User: The target, a prophage tail fiber N-terminal domain-containing protein from Enterobacteriaceae, is: MAVRISGVLKDGAGKPIQNCTIQLKARRNSTTVVVNTVASENPDEAGRYTMDVEYGQYSVSLLVEGFPPSHAGIITVYEDSKPGTLNDFLGAMTEDDARPEALRRFELMVEEVARNASAVAQNTAAAKKSASDASTSAREAATHATDAAGSARAASTSAGQAASSAHCPAPAYCSAARFLIHPPDLQPALH
The starting minibinder is: DADSFASALMAIIAFMIEELRHFKKHIKSPVIDKLLEVLERILKKLRELKKDINKDKKKRRRD

The two are predicted to dock like this:
């Protein structure tokens, strides 16, 4: 016997969450239900999910690619449960639940959310630093290319002046400078 | 991506806040107040993080 759980997954501000996986793991067996929220440019479809869930107790997790699973809670599907949203089933807890066990469960969930929030903040800061370092490296490369072009023009001017003077004495001298990119293949050499 | 993950966490936090506020109506406990305070703080940080992510995306997408 199964009940339909469907709706639109939203972030507390009412925005649909796309590209998120909802995972239900049965507590009494190895049954696992997995459904992805719809990713669509059509706002009527964005964030939708639909699943048929047999009666039992399930641990609910939200999964996003590249990040650890986030535990959302525990639901119980009874034989007389009515179709509804995932939030309807998550919100079915009553005050006649065992108070110390319920609060302890929330304490653990808050700690897990805090760790996951810290992890995504650190991941984002690292990505921003990498982008900043890449931008800095690109500016440095552009500066070096400009300097190299300037050095190439100066060398061309010097070669033209040396050709006009065509009287290099022996021993000829060579510039010892090393070209970083070696584009003319002119190792520092004595003329 | 990080924006989607932050959104998933915010959904979980919003649900937990609603449940804890429901508990608070019937059960007087300083633990509930502390948990609500921590969740609100995390939610604020996640909102700021999403704002920063979206601001960086706008800067990279020049129209």
């Amino acid at each position: 016997m199964a009940v339909r759980i469907s709706g639109v997954l939203k972030d507390g501000a009412g925005k649909p969450i796309q590209n998120c996986t909802i995972q239900l793991k049965a507590r009494r067996n190895s049954t696992t239900v997995v459904v992805n929220t719809v990713a669509s440019e059509n706002p009527d479809e964005a964030g939708r999910y639909t699943m048929d869930v047999e009666y039992g107790q399930y641990s609910v997790s939200l999964l996003v690619e590249g990040f650890p699973p986030s535990h959302a809670g525990i639901i119980t599907v009874y034989e007389d449960s009515k179709p509804g949203t995932l939030n309807d089933f998550l919100g079915a807890m009553t005050e006649d639940d065992a108070r110390p066990e319920a609060l302890r469960r929330f304490e653990l969930m808050v700690e897990e959310v805090a760790r996951n929030a810290s992890a995504v903040a650190q991941n984002t800061a690292a990505a921003k630093k990498s982008a900043s370092d890449a931008s800095t490296s690109a500016r440095e490369a552009a500066t070096h290319a400009t300097d190299a072009a300037g050095s190439a023009r100066a060398a061309s001017t010097s070669a033209g002046q040396a050709a006009s003077s065509a009287h290099c004495p022996a021993p000829a001298y060579c510039s010892a400078a090393r070209f970083l990119i070696h584009p003319p293949d002119l190792q520092p050499a004595l003329h | 991506d990080a924006d989607s993950f932050a959104s998933a966490l915010m959904a979980i936090i919003a649900f937990m806040i609603e449940e804890l506020r429901h508990f608070k109506k019937h059960i007087k406990s300083p633990v509930i107040d502390k948990l609500l305070e921590v969740l609100e703080r995390i939610l604020k940080k996640l909102r700021e993080l999403k704002k920063d992510i979206n601001k960086d995306k706008k800067k990279r997408r020049r129209d």
Where do they meet?

Reply: The binder's two helices lie along a target helix, covering Phe106, Val110, Val113, Ala117 and Val120. Binder helix 1 also reaches the target's strands at Leu62, Ser70 and Ala72. All structures and outcomes here are unverified model predictions.

User: Call the best binder so far the reference. Do the binder edits Phe5Met and Glu19Gln make it stickier?

Reply: Yes, it is predicted to be stickier. Met5 keeps target Val64, Phe67 and Val120 but loses Asn116. Gln19 adds target Leu90 to its Phe106 contact, and a neutral amide may suit that greasy patch better than a charge. This becomes the reference.

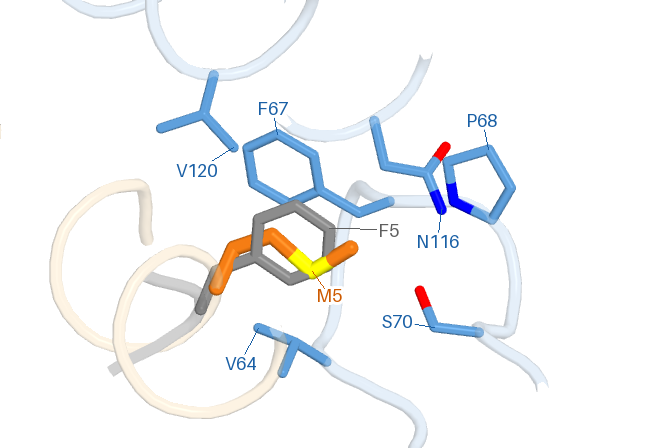
Phe5Met near target Val64, Phe67 and Val120, with the old side chain gray, the new orange and the target blue. These views use one predicted model apiece and draw its polar contacts as dashes; the discussion ignores those that don't recur across predictions.

User: Would a variant with Met5Glu and Ile53Gln beat the reference?

Reply: Probably not; they'd be even, so the reference stays. Glu5 touches the same target residues as methionine, and Gln53 adds a hydrogen bond to target Thr124. Both positions may tolerate polarity, or a gain may offset a loss.

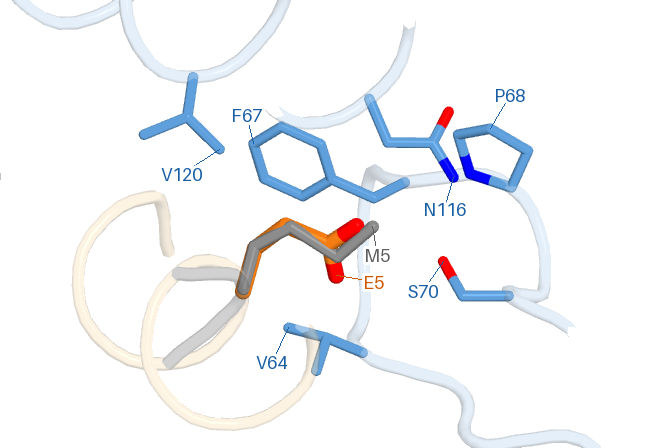
Met5Glu near target Val64, Phe67 and Val120.

User: Will Ala2Pro with Ile12Leu bind worse?

Reply: Yes, worse in the model. Pro2 settles against target Asn123, and Leu12 keeps target Leu62, Ser70 and Ala72, but binder Phe15 loses target Ala72. Leucine's different branching might disturb the neighboring packing.

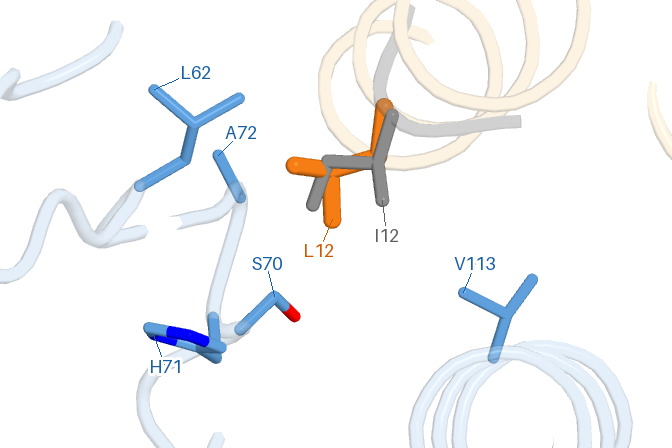
Ile12Leu near target Leu62, Ser70 and Ala72.

User: With Val38Arg and Leu43Phe, would binding remain the same?

Reply: No, predicted binding increases. On helix 2, Arg38 keeps target Val110 and adds a salt bridge to Glu111. Phe43 reaches target loop residue Gly12, where leucine has no steady partner. Either added contact could help, and both edits join the reference.

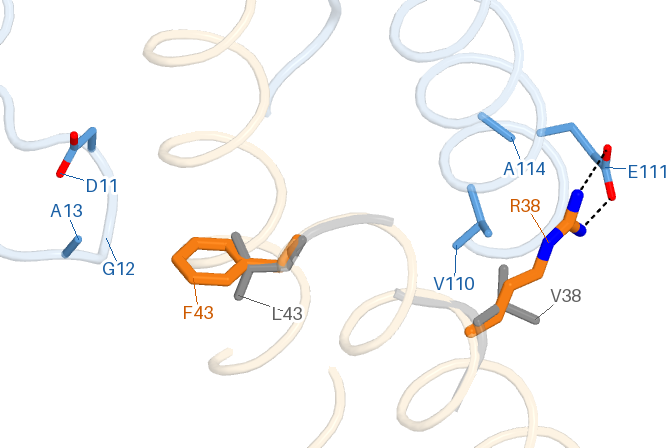
Val38Arg and Leu43Phe near target Gly12, Val110 and Glu111.

User: Does the Met16Leu, Leu49Thr variant lose or gain affinity?

Reply: It loses predicted affinity. Leu16 holds target Phe106 and Met109 but releases Val110. Thr49 keeps target Thr124 while losing Val120 and Ala121. The shorter side chains probably cover the target helix less well.

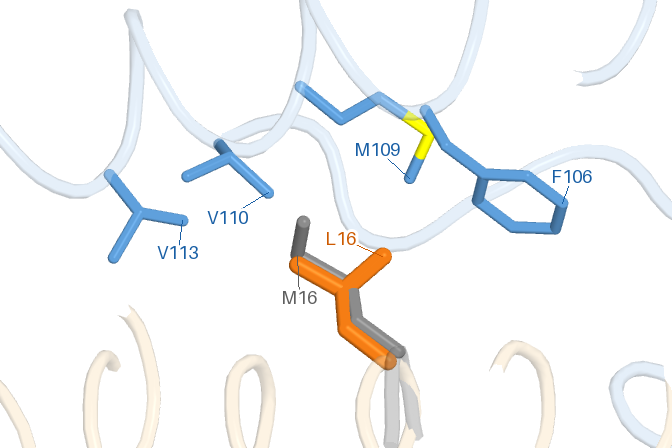
Met16Leu near target Phe106, Met109 and Val110.

User: With Gln19Glu, Leu39Ala and Leu49Lys, is the complex more or less stable?

Reply: Far less stable, by prediction. The model cannot place this binder reliably, so its contacts are unknown. In the reference, these positions meet target Phe106, Val110 and Val120, respectively. Adding charges and removing bulk plausibly spoils that hydrophobic fit.

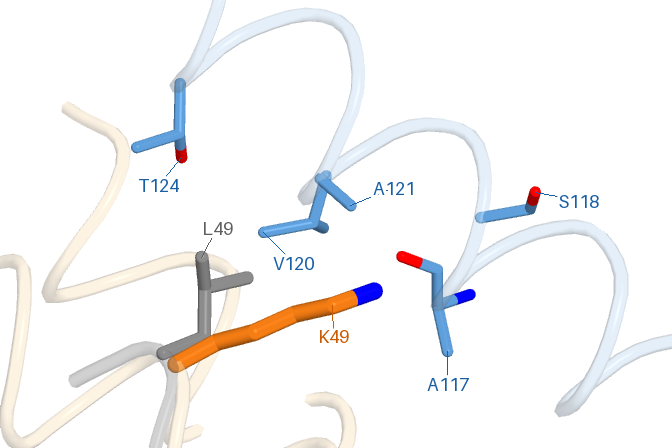
Leu49Lys, with the variant overlaid on the reference pose, near target Val120, Ala121 and Thr124.

User: Do Ala6Val and Leu46Met make the binder stickier?

Reply: No, less sticky in the model. Val6 only grazes target Val120, as alanine does, and Met46 keeps target Ala117. Binder Met5 loses target Asn116, but the contacts offer no clear explanation.

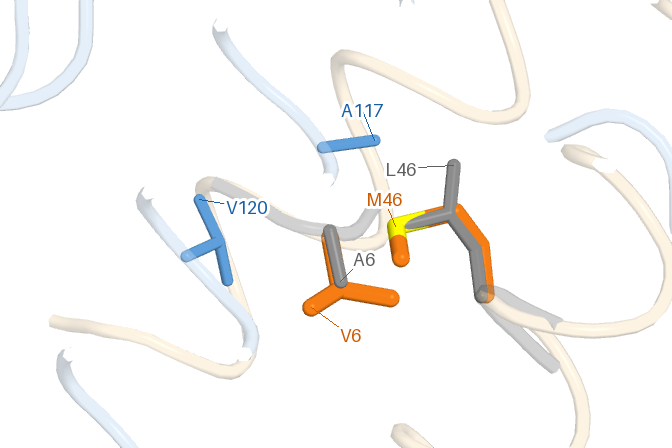
Leu46Met and Ala6Val near target Ala117 and Val120.

User: Would Asp1Met, Ala8Tyr and Ala14Gln together beat the reference?

Reply: Probably not; they would fall far short. Met1 meets target Glu65, and Gln14 merely brushes target Gly12. Where Ala8 rests on target Leu62, tyrosine also reaches Cys20, Val64 and Ser70 and hydrogen-bonds to the backbone. Despite those contacts, its ring may crowd a space suited to alanine.

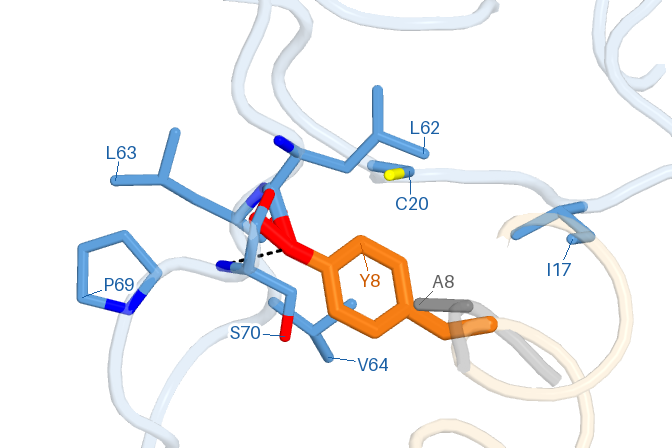
Ala8Tyr near target Cys20, Leu62, Val64 and Ser70.

User: Will Met5Ile with Leu9Val bind worse?

Reply: Yes, far worse by prediction. Ile5 loses target Asn116, and Val9 only skims Asn116 and Ala117, which leucine presses against. Valine may be too short, and both replacements branch near the backbone, which helices tend to disfavor.

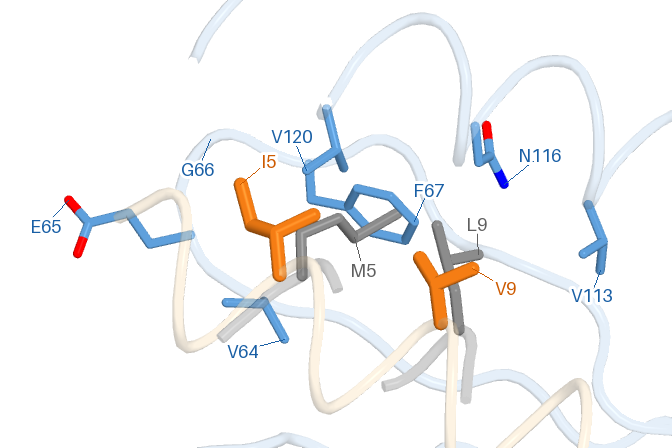
Met5Ile and Leu9Val near target Phe67, Asn116 and Val120.

User: With Arg38Tyr and Ile42Val, would binding stay the same?

Reply: No, computed binding decreases. Tyr38 touches target Val110 and Ala114 but gives up the Glu111 salt bridge. Val42 loses isoleucine's close fit with target Val113 and Ala114. Either loss could be responsible.

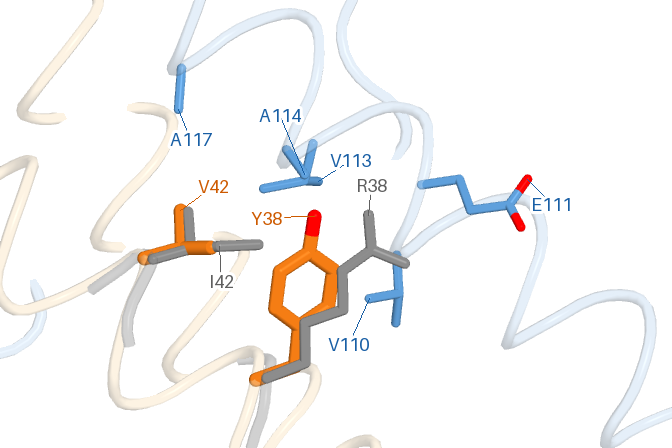
Arg38Tyr and Ile42Val near target Glu111, Val113 and Ala114.

User: Do Leu9Ile and Ile12Ala cost or add affinity?

Reply: Neither is predicted, so the reference stands. Ile9 keeps target Asn116 but loses Ala117, while Ala12 retains only Ala72 on the target's strands. Binder Phe15 gains target Leu9 and Leu86, perhaps compensating.

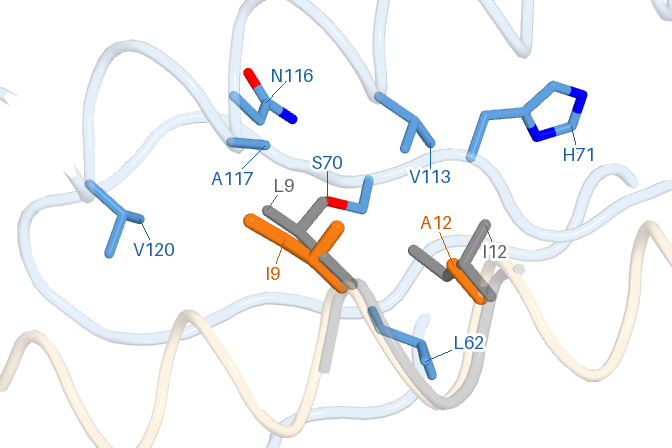
Ile12Ala and Leu9Ile near target Leu62, Ser70, Asn116 and Ala117.

User: What do Ile12Gln, Glu18Thr and Phe23Thr do to the complex's stability?

Reply: They lower it in the model. Gln12 hydrogen-bonds to the backbone of target His71 but loses Leu62 and Ala72. Thr18 drops a hydrogen bond to target Asn87. Thr23 largely vacates phenylalanine's place among target Met93, Leu103 and Phe106. These losses probably outweigh the new bond.

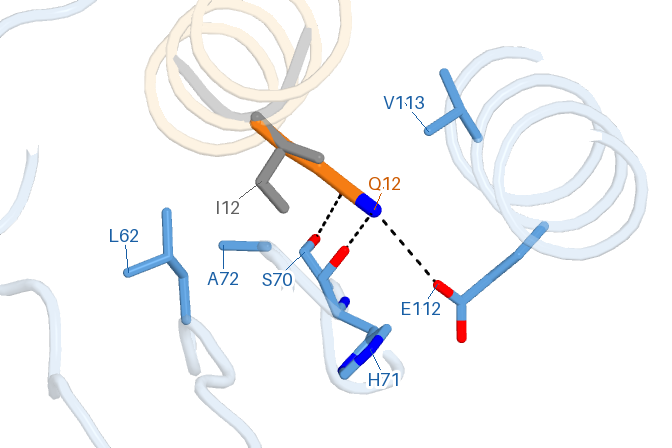
Ile12Gln near target Leu62, His71 and Ala72.

User: Do Phe23Met and Leu46Ile make the binder stickier?

Reply: No, about equally sticky by prediction, so neither is kept. Met23 holds target Met93, Leu103 and Phe106, though it loses Asp97, Ala98 and Ala102. Ile46 keeps target Ala117. A sizable hydrophobic residue at binder position 23 seems sufficient, even without a ring.

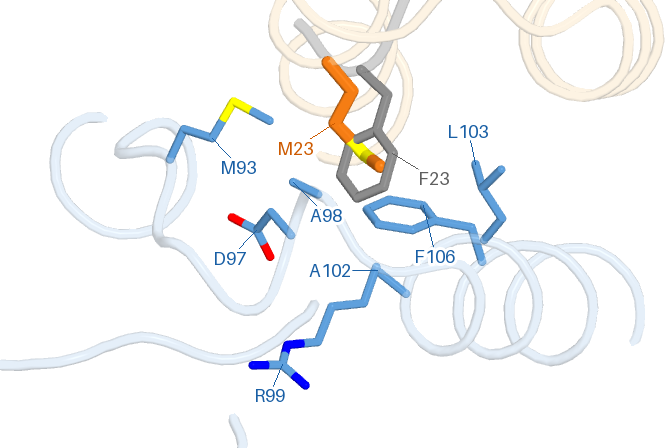
Phe23Met near target Met93, Leu103 and Phe106.

User: Would a variant with Ala6Asp and Leu9Ile beat the reference?

Reply: Probably not; it would fall far short. Asp6 hardly touches target Val120, Ile9 loses target Asn116, and binder Lys50 nears the like-charged target Lys15. Leu9Ile is tolerated alongside Ile12Ala, so suspicion falls on aspartate, a poor helix former placed beside a hydrophobic residue, though its effect is not isolated.

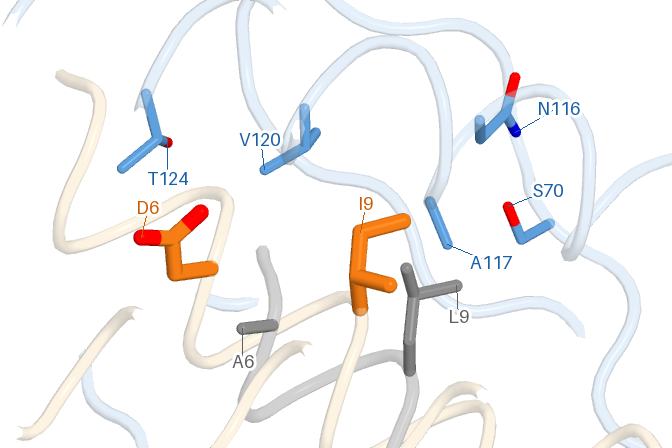
Leu9Ile and Ala6Asp near target Asn116, Ala117 and Val120.

User: Will the variant with Ala2Asn, Ser7Ala and Ile27Asn bind worse?

Reply: No, better in the model. Asn2 gains a hydrogen bond to target Thr124, and Ala7 keeps target Ile17. In the binder's loop, Asn27 trades packing on target Ala98, Arg99 and Pro100 for a hydrogen bond to Ala98's backbone. Polar anchors at the edges may help, as may alanine's helix preference. All these edits enter the reference.

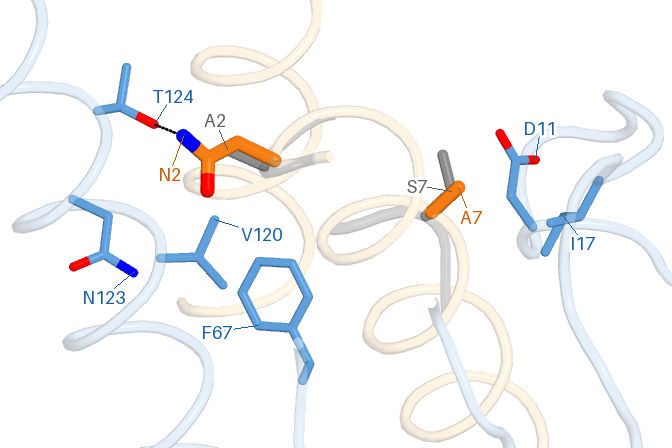
Ala2Asn and Ser7Ala near target Ile17, Asn123 and Thr124.

User: With Ala14Leu and Gln19Ile, would binding remain the same?

Reply: No, predicted binding falls sharply. Leu14 only grazes target Asp11 and Gly12, while Ile19 keeps target Leu90 and Phe106. Binder Met10 loses target Asp11, hinting at crowding by that loop, but the contacts do not explain so large a drop.

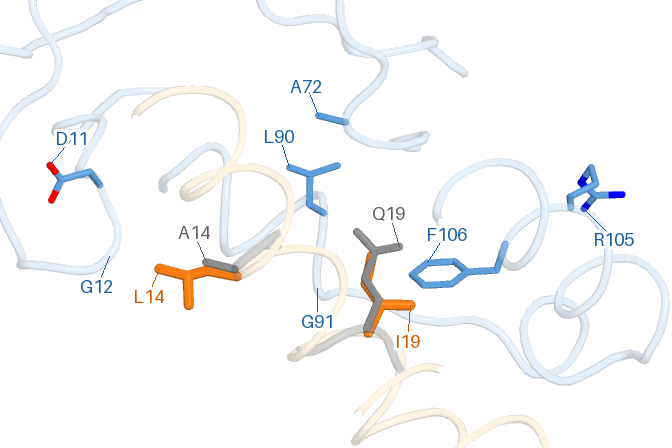
Gln19Ile and Ala14Leu near target Asp11, Gly12, Leu90 and Phe106.

User: Does the Ser4Thr, Ser29Asp variant lose or gain affinity?

Reply: Neither, by prediction, and the reference stays. Thr4 sits closer against target Val64, and Asp29 against target Leu103, which binder Val31 loses. These peripheral changes seem to matter little.

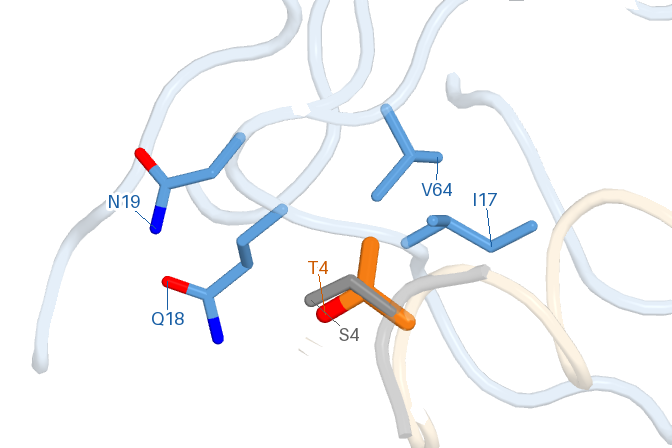
Ser4Thr near target Gln18, Asn19 and Val64.

User: Which design is best overall?

Reply: The one carrying Ala2Asn, Phe5Met, Ser7Ala, Glu19Gln, Ile27Asn, Val38Arg and Leu43Phe, predicted to bind far better than the start: DNDSMAAALMAIIAFMIEQLRHFKKHNKSPVIDKLLERLERIFKKLRELKKDINKDKKKRRRD

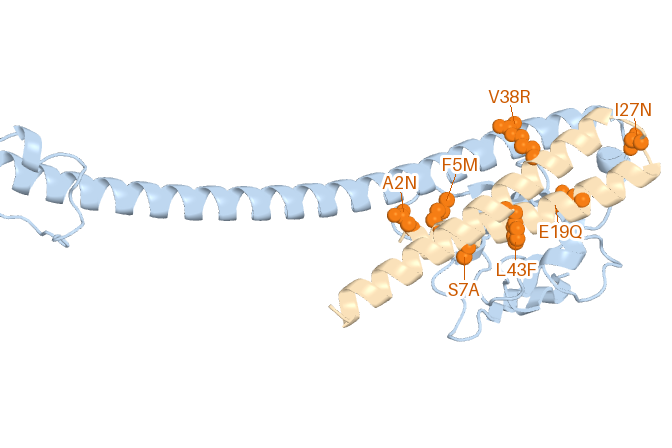
The final complex, with the target pale blue, the binder pale orange and the changed side chains as orange spheres.

User: What does this target want from a binder?

Reply: Since the edits come in groups, preferences at single positions are inferences. The predictions favor hydrophobic coverage of the target helix from Phe106 to Thr124, supplied by binder Leu9, Ile13, Met16, Leu20, Leu35, Leu39, Ile42, Leu46 and Leu49. Binder position 23 suits phenylalanine or methionine, and position 19 suits glutamine beside target Leu90 and Phe106.

Around that core, they favor binder Arg38 pairing with target Glu111, binder Phe43 against target Gly12, and asparagines at binder positions 2 and 27 bonding to target Thr124 and Ala98.

They argue against enlarging the binder's alanines at 6, 8 and 14, shortening its residues at 9, 16, 42 and 49, or placing charges against the hydrophobic stripe. Extra contacts alone do not ensure better predicted binding.